# Design review: a minibinder for a pyruvate/2-oxoacid:ferredoxin oxidoreductase alpha subunit

The target is the pyruvate/2-oxoacid:ferredoxin oxidoreductase alpha subunit from the Terrabacteria group, possibly a single domain of it.

Target sequence: MSYDPANHDFMVRTRQAKIDGIEVPDLDVDDPHGDAHVLVLGWGSTYGPVTAAVRRLRAGGSSVAQAHLRHLNPFPKNLGEVLKRYDKVIVPEMNLGQLALLLRARYLIDAHSYTQVNGMPFKAEQLATTIREVLDAQ

Starting binder sequence: QSRIIYESPNLKIRLKEDEDGNARLIIKIKSKGLPPMWIVKSGFAKDFTEEYLEEIIEQAKKLQ

All structures and binding outcomes here are computed predictions, not laboratory measurements.

## Trial 1: Y52S

With Y52S, the binder is far superior by the score to the starting design. It becomes the template, the running best on which edits are made and against which they are judged. The starting design cannot be placed reliably on the target, and S52, in the binder's helix, makes no lasting contact with it. Removing the bulky ring may help the binder settle into a docking shape, but the contacts do not explain the gain.

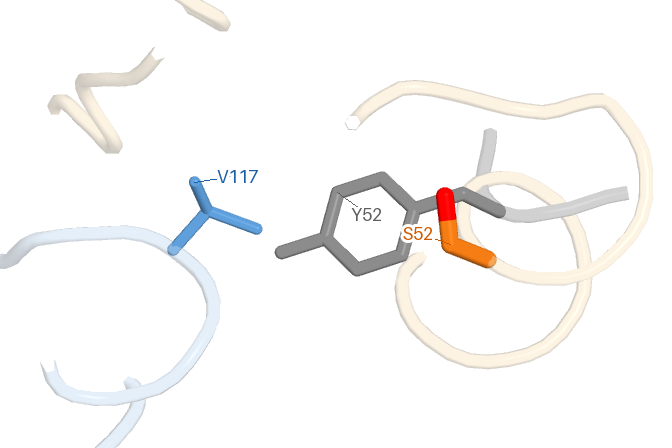
Y52S is shown with target V117, with the old side chain in gray, the new one in orange and target residues in blue. Dashes in these pictures mark polar contacts in a single prediction; some don't hold up in repeat predictions, and the text doesn't count them.

## Trial 2: W38H

W38H is inferior by the score and is dropped. In the binder's fourth strand, W38 rests against target H112, hydrogen-bonds to it through the backbone, and pairs backbone to backbone with target S113. Histidine keeps the packing and pairing but loses the bond to H112. Binder P35 also shifts from target D110 to L108, while binder L34 and K41 lose target L108 and T115, respectively. The broader indole probably seats this stretch better.

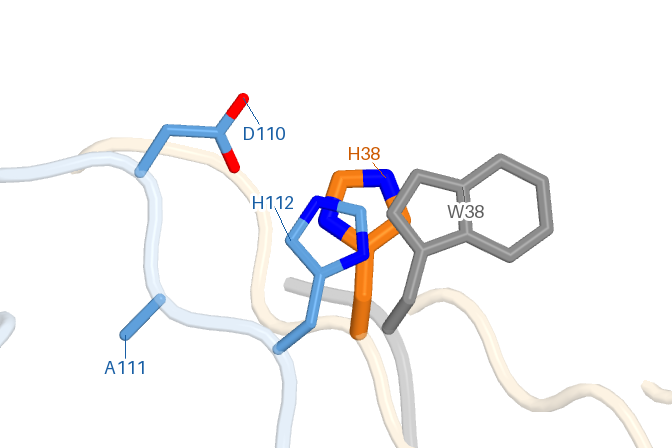
W38H is shown with target D110, A111 and H112.

## Trial 3: R24K

By the score, R24K is inferior, and the template keeps its arginine. Either residue reaches from the binder's third strand to form a salt bridge with target E133, so the contacts leave the loss unexplained. Arginine's flat guanidinium group may simply offer the carboxylate better hydrogen-bond geometry.

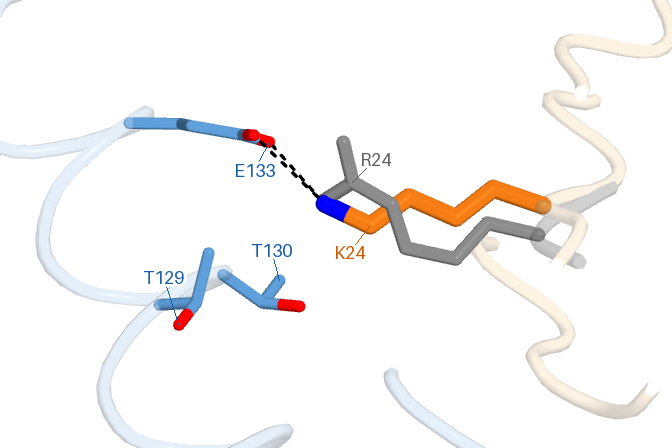
R24K is shown with target T129, T130 and E133.

## Trial 4: M37L

M37L proves inferior by the score and is set aside. From the fourth strand, M37 lies against target G97, A100, L101 and R104. Leucine exchanges G97 for target A111, with which binder W38 gains a backbone bond. Meanwhile, binder P35 loses target D110 and binder F44 loses target M120. Both side chains are hydrophobic, so the longer, unbranched methionine probably wins on shape.

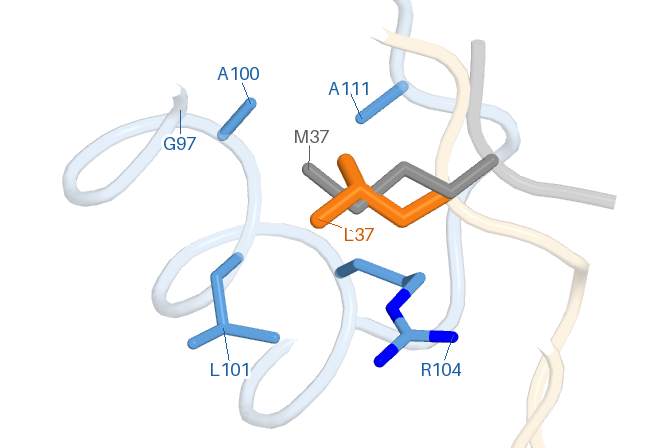
M37L is shown with target G97, A100, L101, R104 and A111.

## Trial 5: L34W

The L34W variant is far inferior by the score and is discarded. L34 sits in the loop before the fourth strand, nestled against target R104 and L108. With tryptophan there, the binder's placement becomes uncertain. The large, rigid ring may not fit the space that leucine occupies.

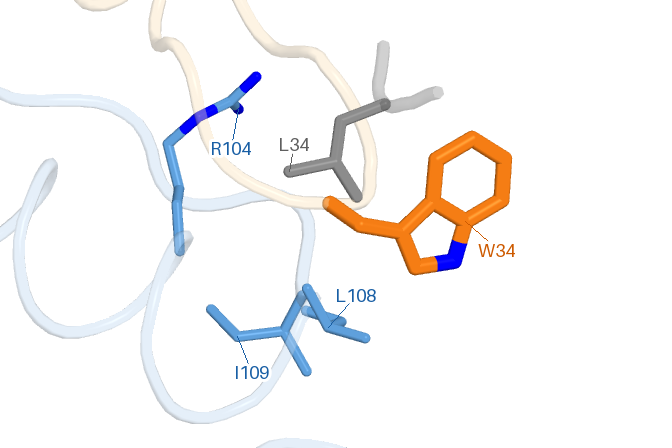
L34W is shown with target R104, L108 and I109, with the variant overlaid on the earlier design's pose.

## Trial 6: K41R

K41R comes out far inferior by the score, leaving the template unchanged. In the fourth strand, K41 runs along target T115, Q116 and V117 and hydrogen-bonds to the Q116 backbone. The arginine variant has no dependable docking position. Since the charge is the same, the wider guanidinium tip is a plausible cause.

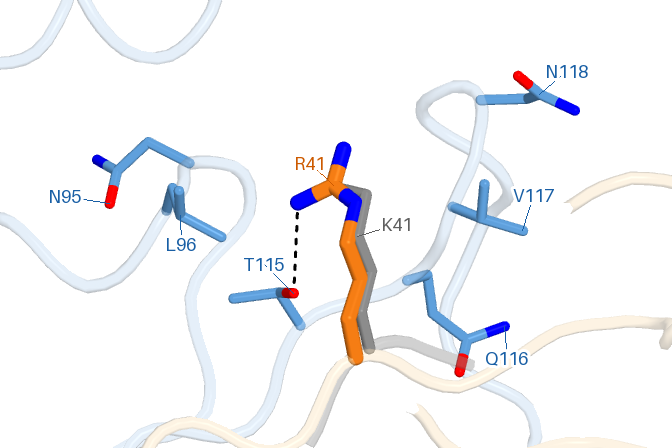
K41R is shown with target N95, L96, T115, Q116, V117 and N118.

## Trial 7: S42T

The template is far superior by the score to S42T, so serine stays. S42, in the fourth strand, touches and hydrogen-bonds to target Y114, and pairs with the backbone of target T115 and V117. Threonine retains a hydroxyl, yet the model can no longer place the binder with confidence. A branch so near the backbone may crowd the paired strands.

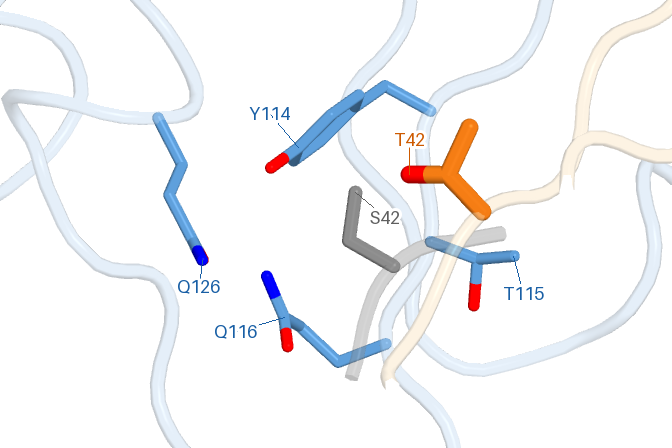
S42T is shown with target Y114, T115, Q116 and Q126, with the variant overlaid on the earlier design's pose.

## Trial 8: K41M

K41M is superior by the score and joins Y52S in the template. Methionine preserves lysine's packing against target T115, Q116 and V117. The gain comes despite losing the hydrogen bond to the Q116 backbone and binder F44's contact with target M120. Taken with the arginine result, this suggests that the site suits a slender chain, preferably without a charge that must shed water.

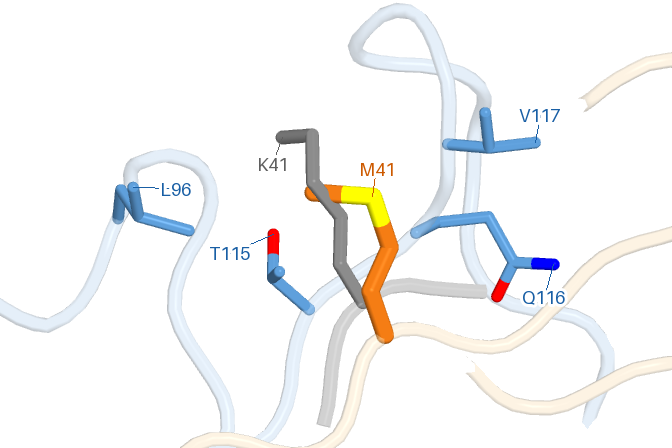
K41M is shown with target L96, T115, Q116 and V117.

## Trial 9: D47E

D47E is inferior by the score and is not kept. Both acids touch target V117 from the loop after the fourth strand, so the contacts give no reason for the drop. The shorter aspartate may suit the loop's own shape better.

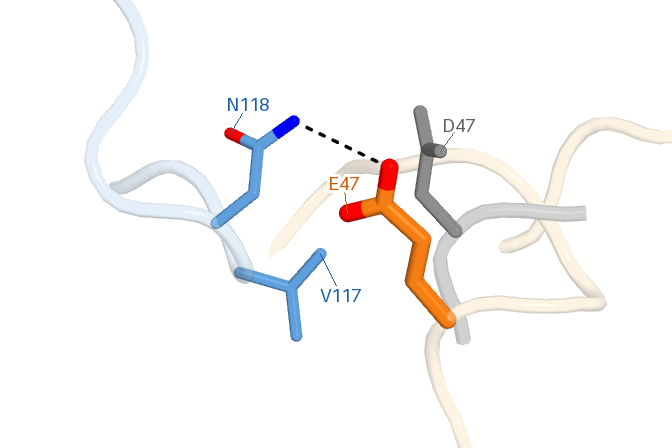
D47E is shown with target V117 and N118.

## Trial 10: A60K

By the score, A60K is far inferior, and it is rejected. Alanine in the binder's helix only grazes target L96, as does lysine. However, binder I39 and L63 both lose L96, and binder M37 loses target G97. The longer side chain seems to displace its neighbors from this hydrophobic patch.

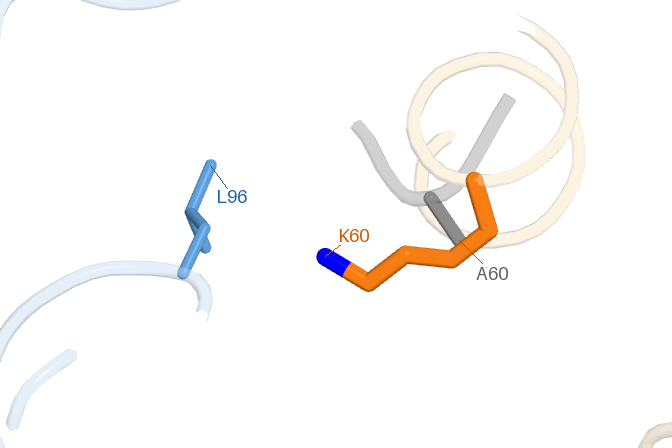
A60K is shown with target L96.

## Trial 11: S42Q

Against the template, S42Q is inferior by the score and goes no further. Glutamine keeps the backbone pairing with target T115 and V117 and lies against target Y114, Q116 and Q126. It lacks both serine's hydrogen bond to Y114 and the template's backbone hydrogen bond to Q116. Unbranched near the backbone, it does less harm than threonine, but the site appears to prefer serine's compact hydroxyl.

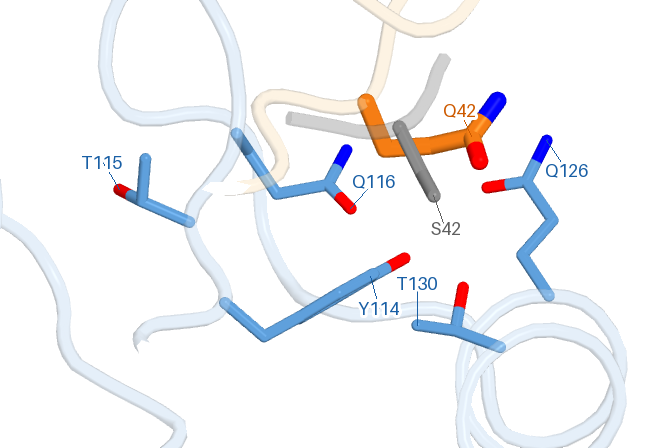
S42Q is shown with target Y114, T115, Q116, Q126 and T130.

## Trial 12: G43A

G43A turns out far inferior by the score, and glycine remains. Late in the fourth strand, G43 brushes target Q116, V117 and Q126. Adding a methyl group leaves the binder without a well-defined position on the target. Either space is too tight or the backbone needs a conformation that favors glycine, and the contacts cannot distinguish the two.

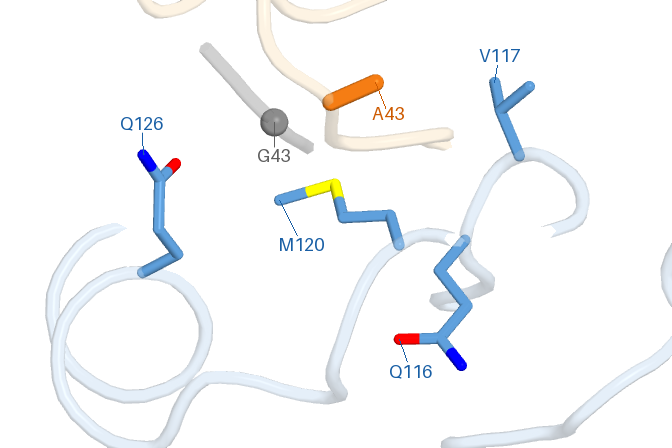
G43A is shown with target Q116, V117, M120 and Q126.

## Trial 13: I39M

I39M is about level with the template by the score and is not adopted. From the fourth strand, I39 meets target L96 and S113, and methionine adds target G97. Binder I27 also reaches L96, while binder W38 gains a hydrogen bond to target H112 and contact with target V134. These extra contacts bring no clear benefit, suggesting that either hydrophobic side chain is adequate.

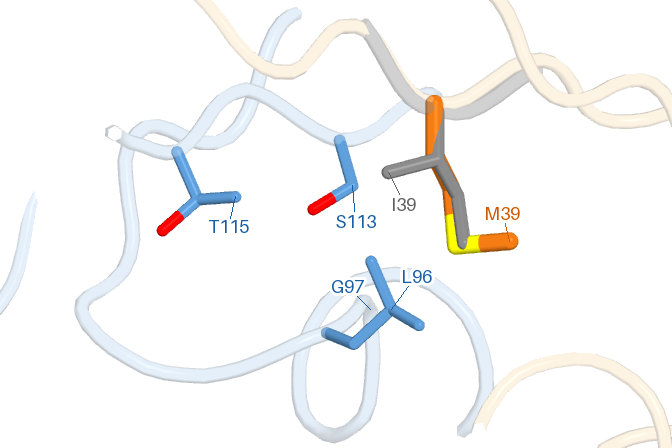
I39M is shown with target L96, G97, S113 and T115.

## Trial 14: I39N

With I39N, the design is far inferior by the score, so isoleucine is retained. Where I39 covers target L96 and S113, asparagine yields no trustworthy docked structure. A short polar amide is probably a poor partner for L96, and it is also less inclined to form a strand. Methionine's acceptability fits a need for nonpolar bulk here.

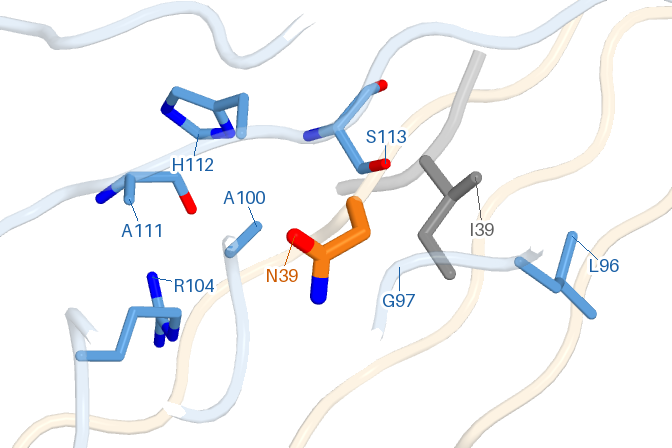
I39N is shown with target L96, G97, A100, R104, A111, H112 and S113, with the variant overlaid on the earlier design's pose.

## Trial 15: A60L

A60L is far inferior by the score and is discarded. Leucine turns alanine's glancing contact with target L96 into real packing, but binder L63 loses its own contact with L96. Lysine causes that loss too, which points to size more than charge. Position 60 probably has to stay small for the helix to sit well.

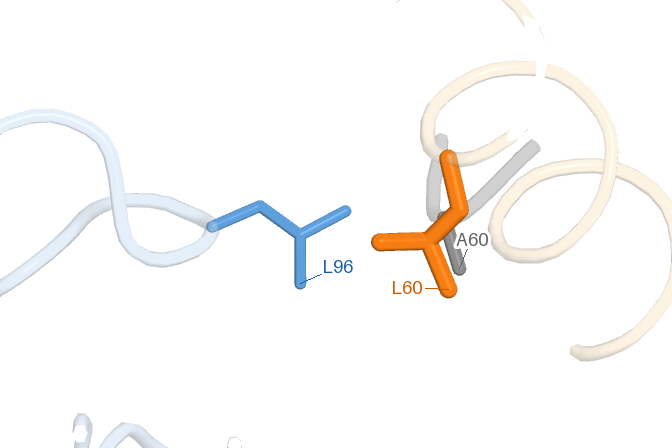
A60L is shown with target L96.

## Trial 16: V40W

The V40W variant is superior by the score and becomes the template, carrying Y52S and K41M with it. In the fourth strand, valine touches target Y114 and T130. Tryptophan gives up Y114, spreads across target H112, T130, E133 and V134, and hydrogen-bonds to H112. Backbone pairing with target S113 and T115 persists, and binder K16 gains a salt bridge to E133. A large ring with a polar group likely fills the space between the target's strand and helix better than valine.

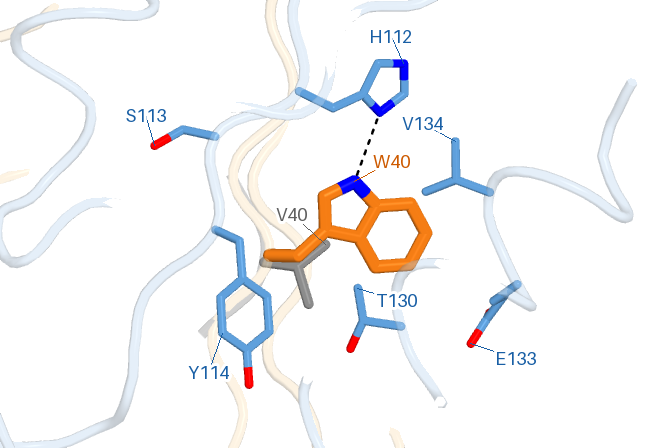
V40W is shown with target H112, S113, Y114, T130, E133 and V134.

## Trial 17: W40Y

The score barely separates W40Y from the template, and tryptophan stays. Tyrosine keeps the hydrogen bond to target H112, the packing against target H112, T130 and V134, and the backbone pairing. Only the position's contact with target E133 disappears. An aromatic ring able to hydrogen-bond seems to be what matters.

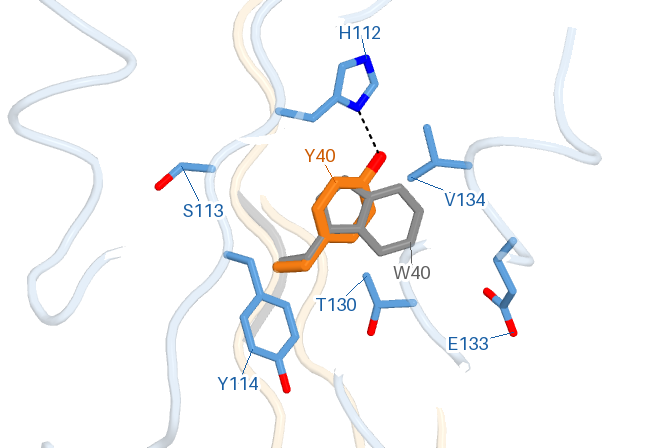
W40Y is shown with target H112, S113, Y114, T130, E133 and V134.

## Trial 18: K30E

K30E is roughly equal to the template by the score and is not carried forward. In the binder's third strand, lysine and glutamate alike only skim target R104. Reversing the charge creates no salt bridge, so the position is probably too peripheral to matter much.

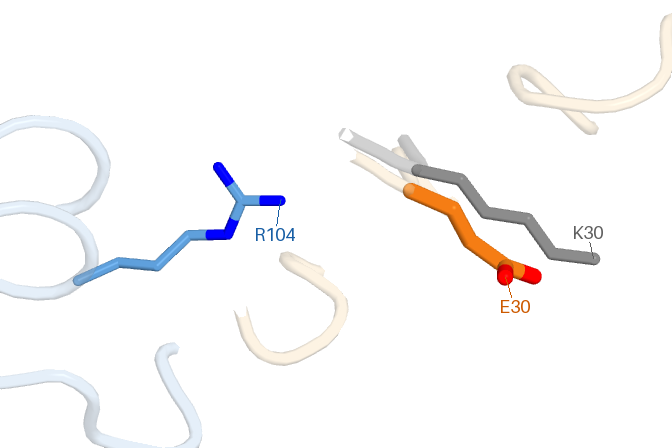
K30E is shown with target R104.

## The resulting design

The best design overall is V40W+K41M+Y52S. It is far superior by the score to the start, and its interface is predicted with confidence.

Final binder sequence: QSRIIYESPNLKIRLKEDEDGNARLIIKIKSKGLPPMWIWMSGFAKDFTEESLEEIIEQAKKLQ

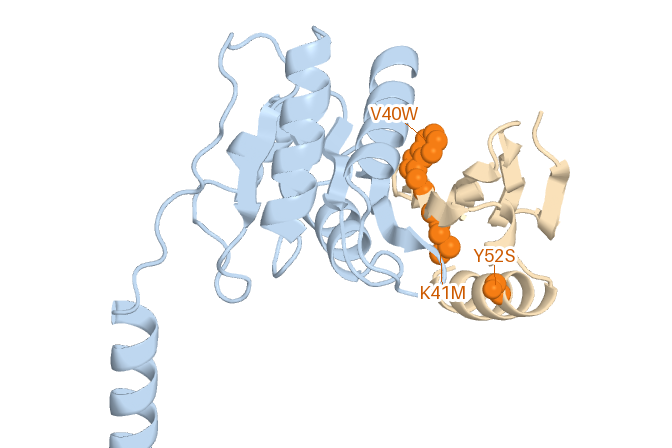
The whole final complex is shown with the target in pale blue, the binder in pale orange and the side chains that differ from the start as orange spheres.

## What the predictions favor

The modelled interface centers on the binder's fourth strand, whose residues 38, 40 and 42 pair with the target backbone at A111, S113, T115 and V117. On one face, the predictions favor tryptophan at binder position 38, tryptophan or tyrosine at 40 against target H112, T130 and V134, and serine at 42 against target Y114. On the other, they favor methionine at 37 against target A100 and L101, isoleucine or methionine at 39 against target L96, and methionine at 41 along target T115 to V117.

Around this strand, binder K16 and R24 form salt bridges with target E133, with arginine preferred to lysine at 24. Binder L34 and P35 meet target R104 and L108, binder D47 and F48 meet target V117, and binder L63 helps cover target L96. Serine is strongly favored over tyrosine at 52, despite making no stable contact.

The predictions argue most against added bulk at binder positions 34, 43 and 60, asparagine at 39, arginine at 41 and threonine at 42. The target appears to reward a close-fitting strand, with a larger side chain paying off at position 40, where there is room for it.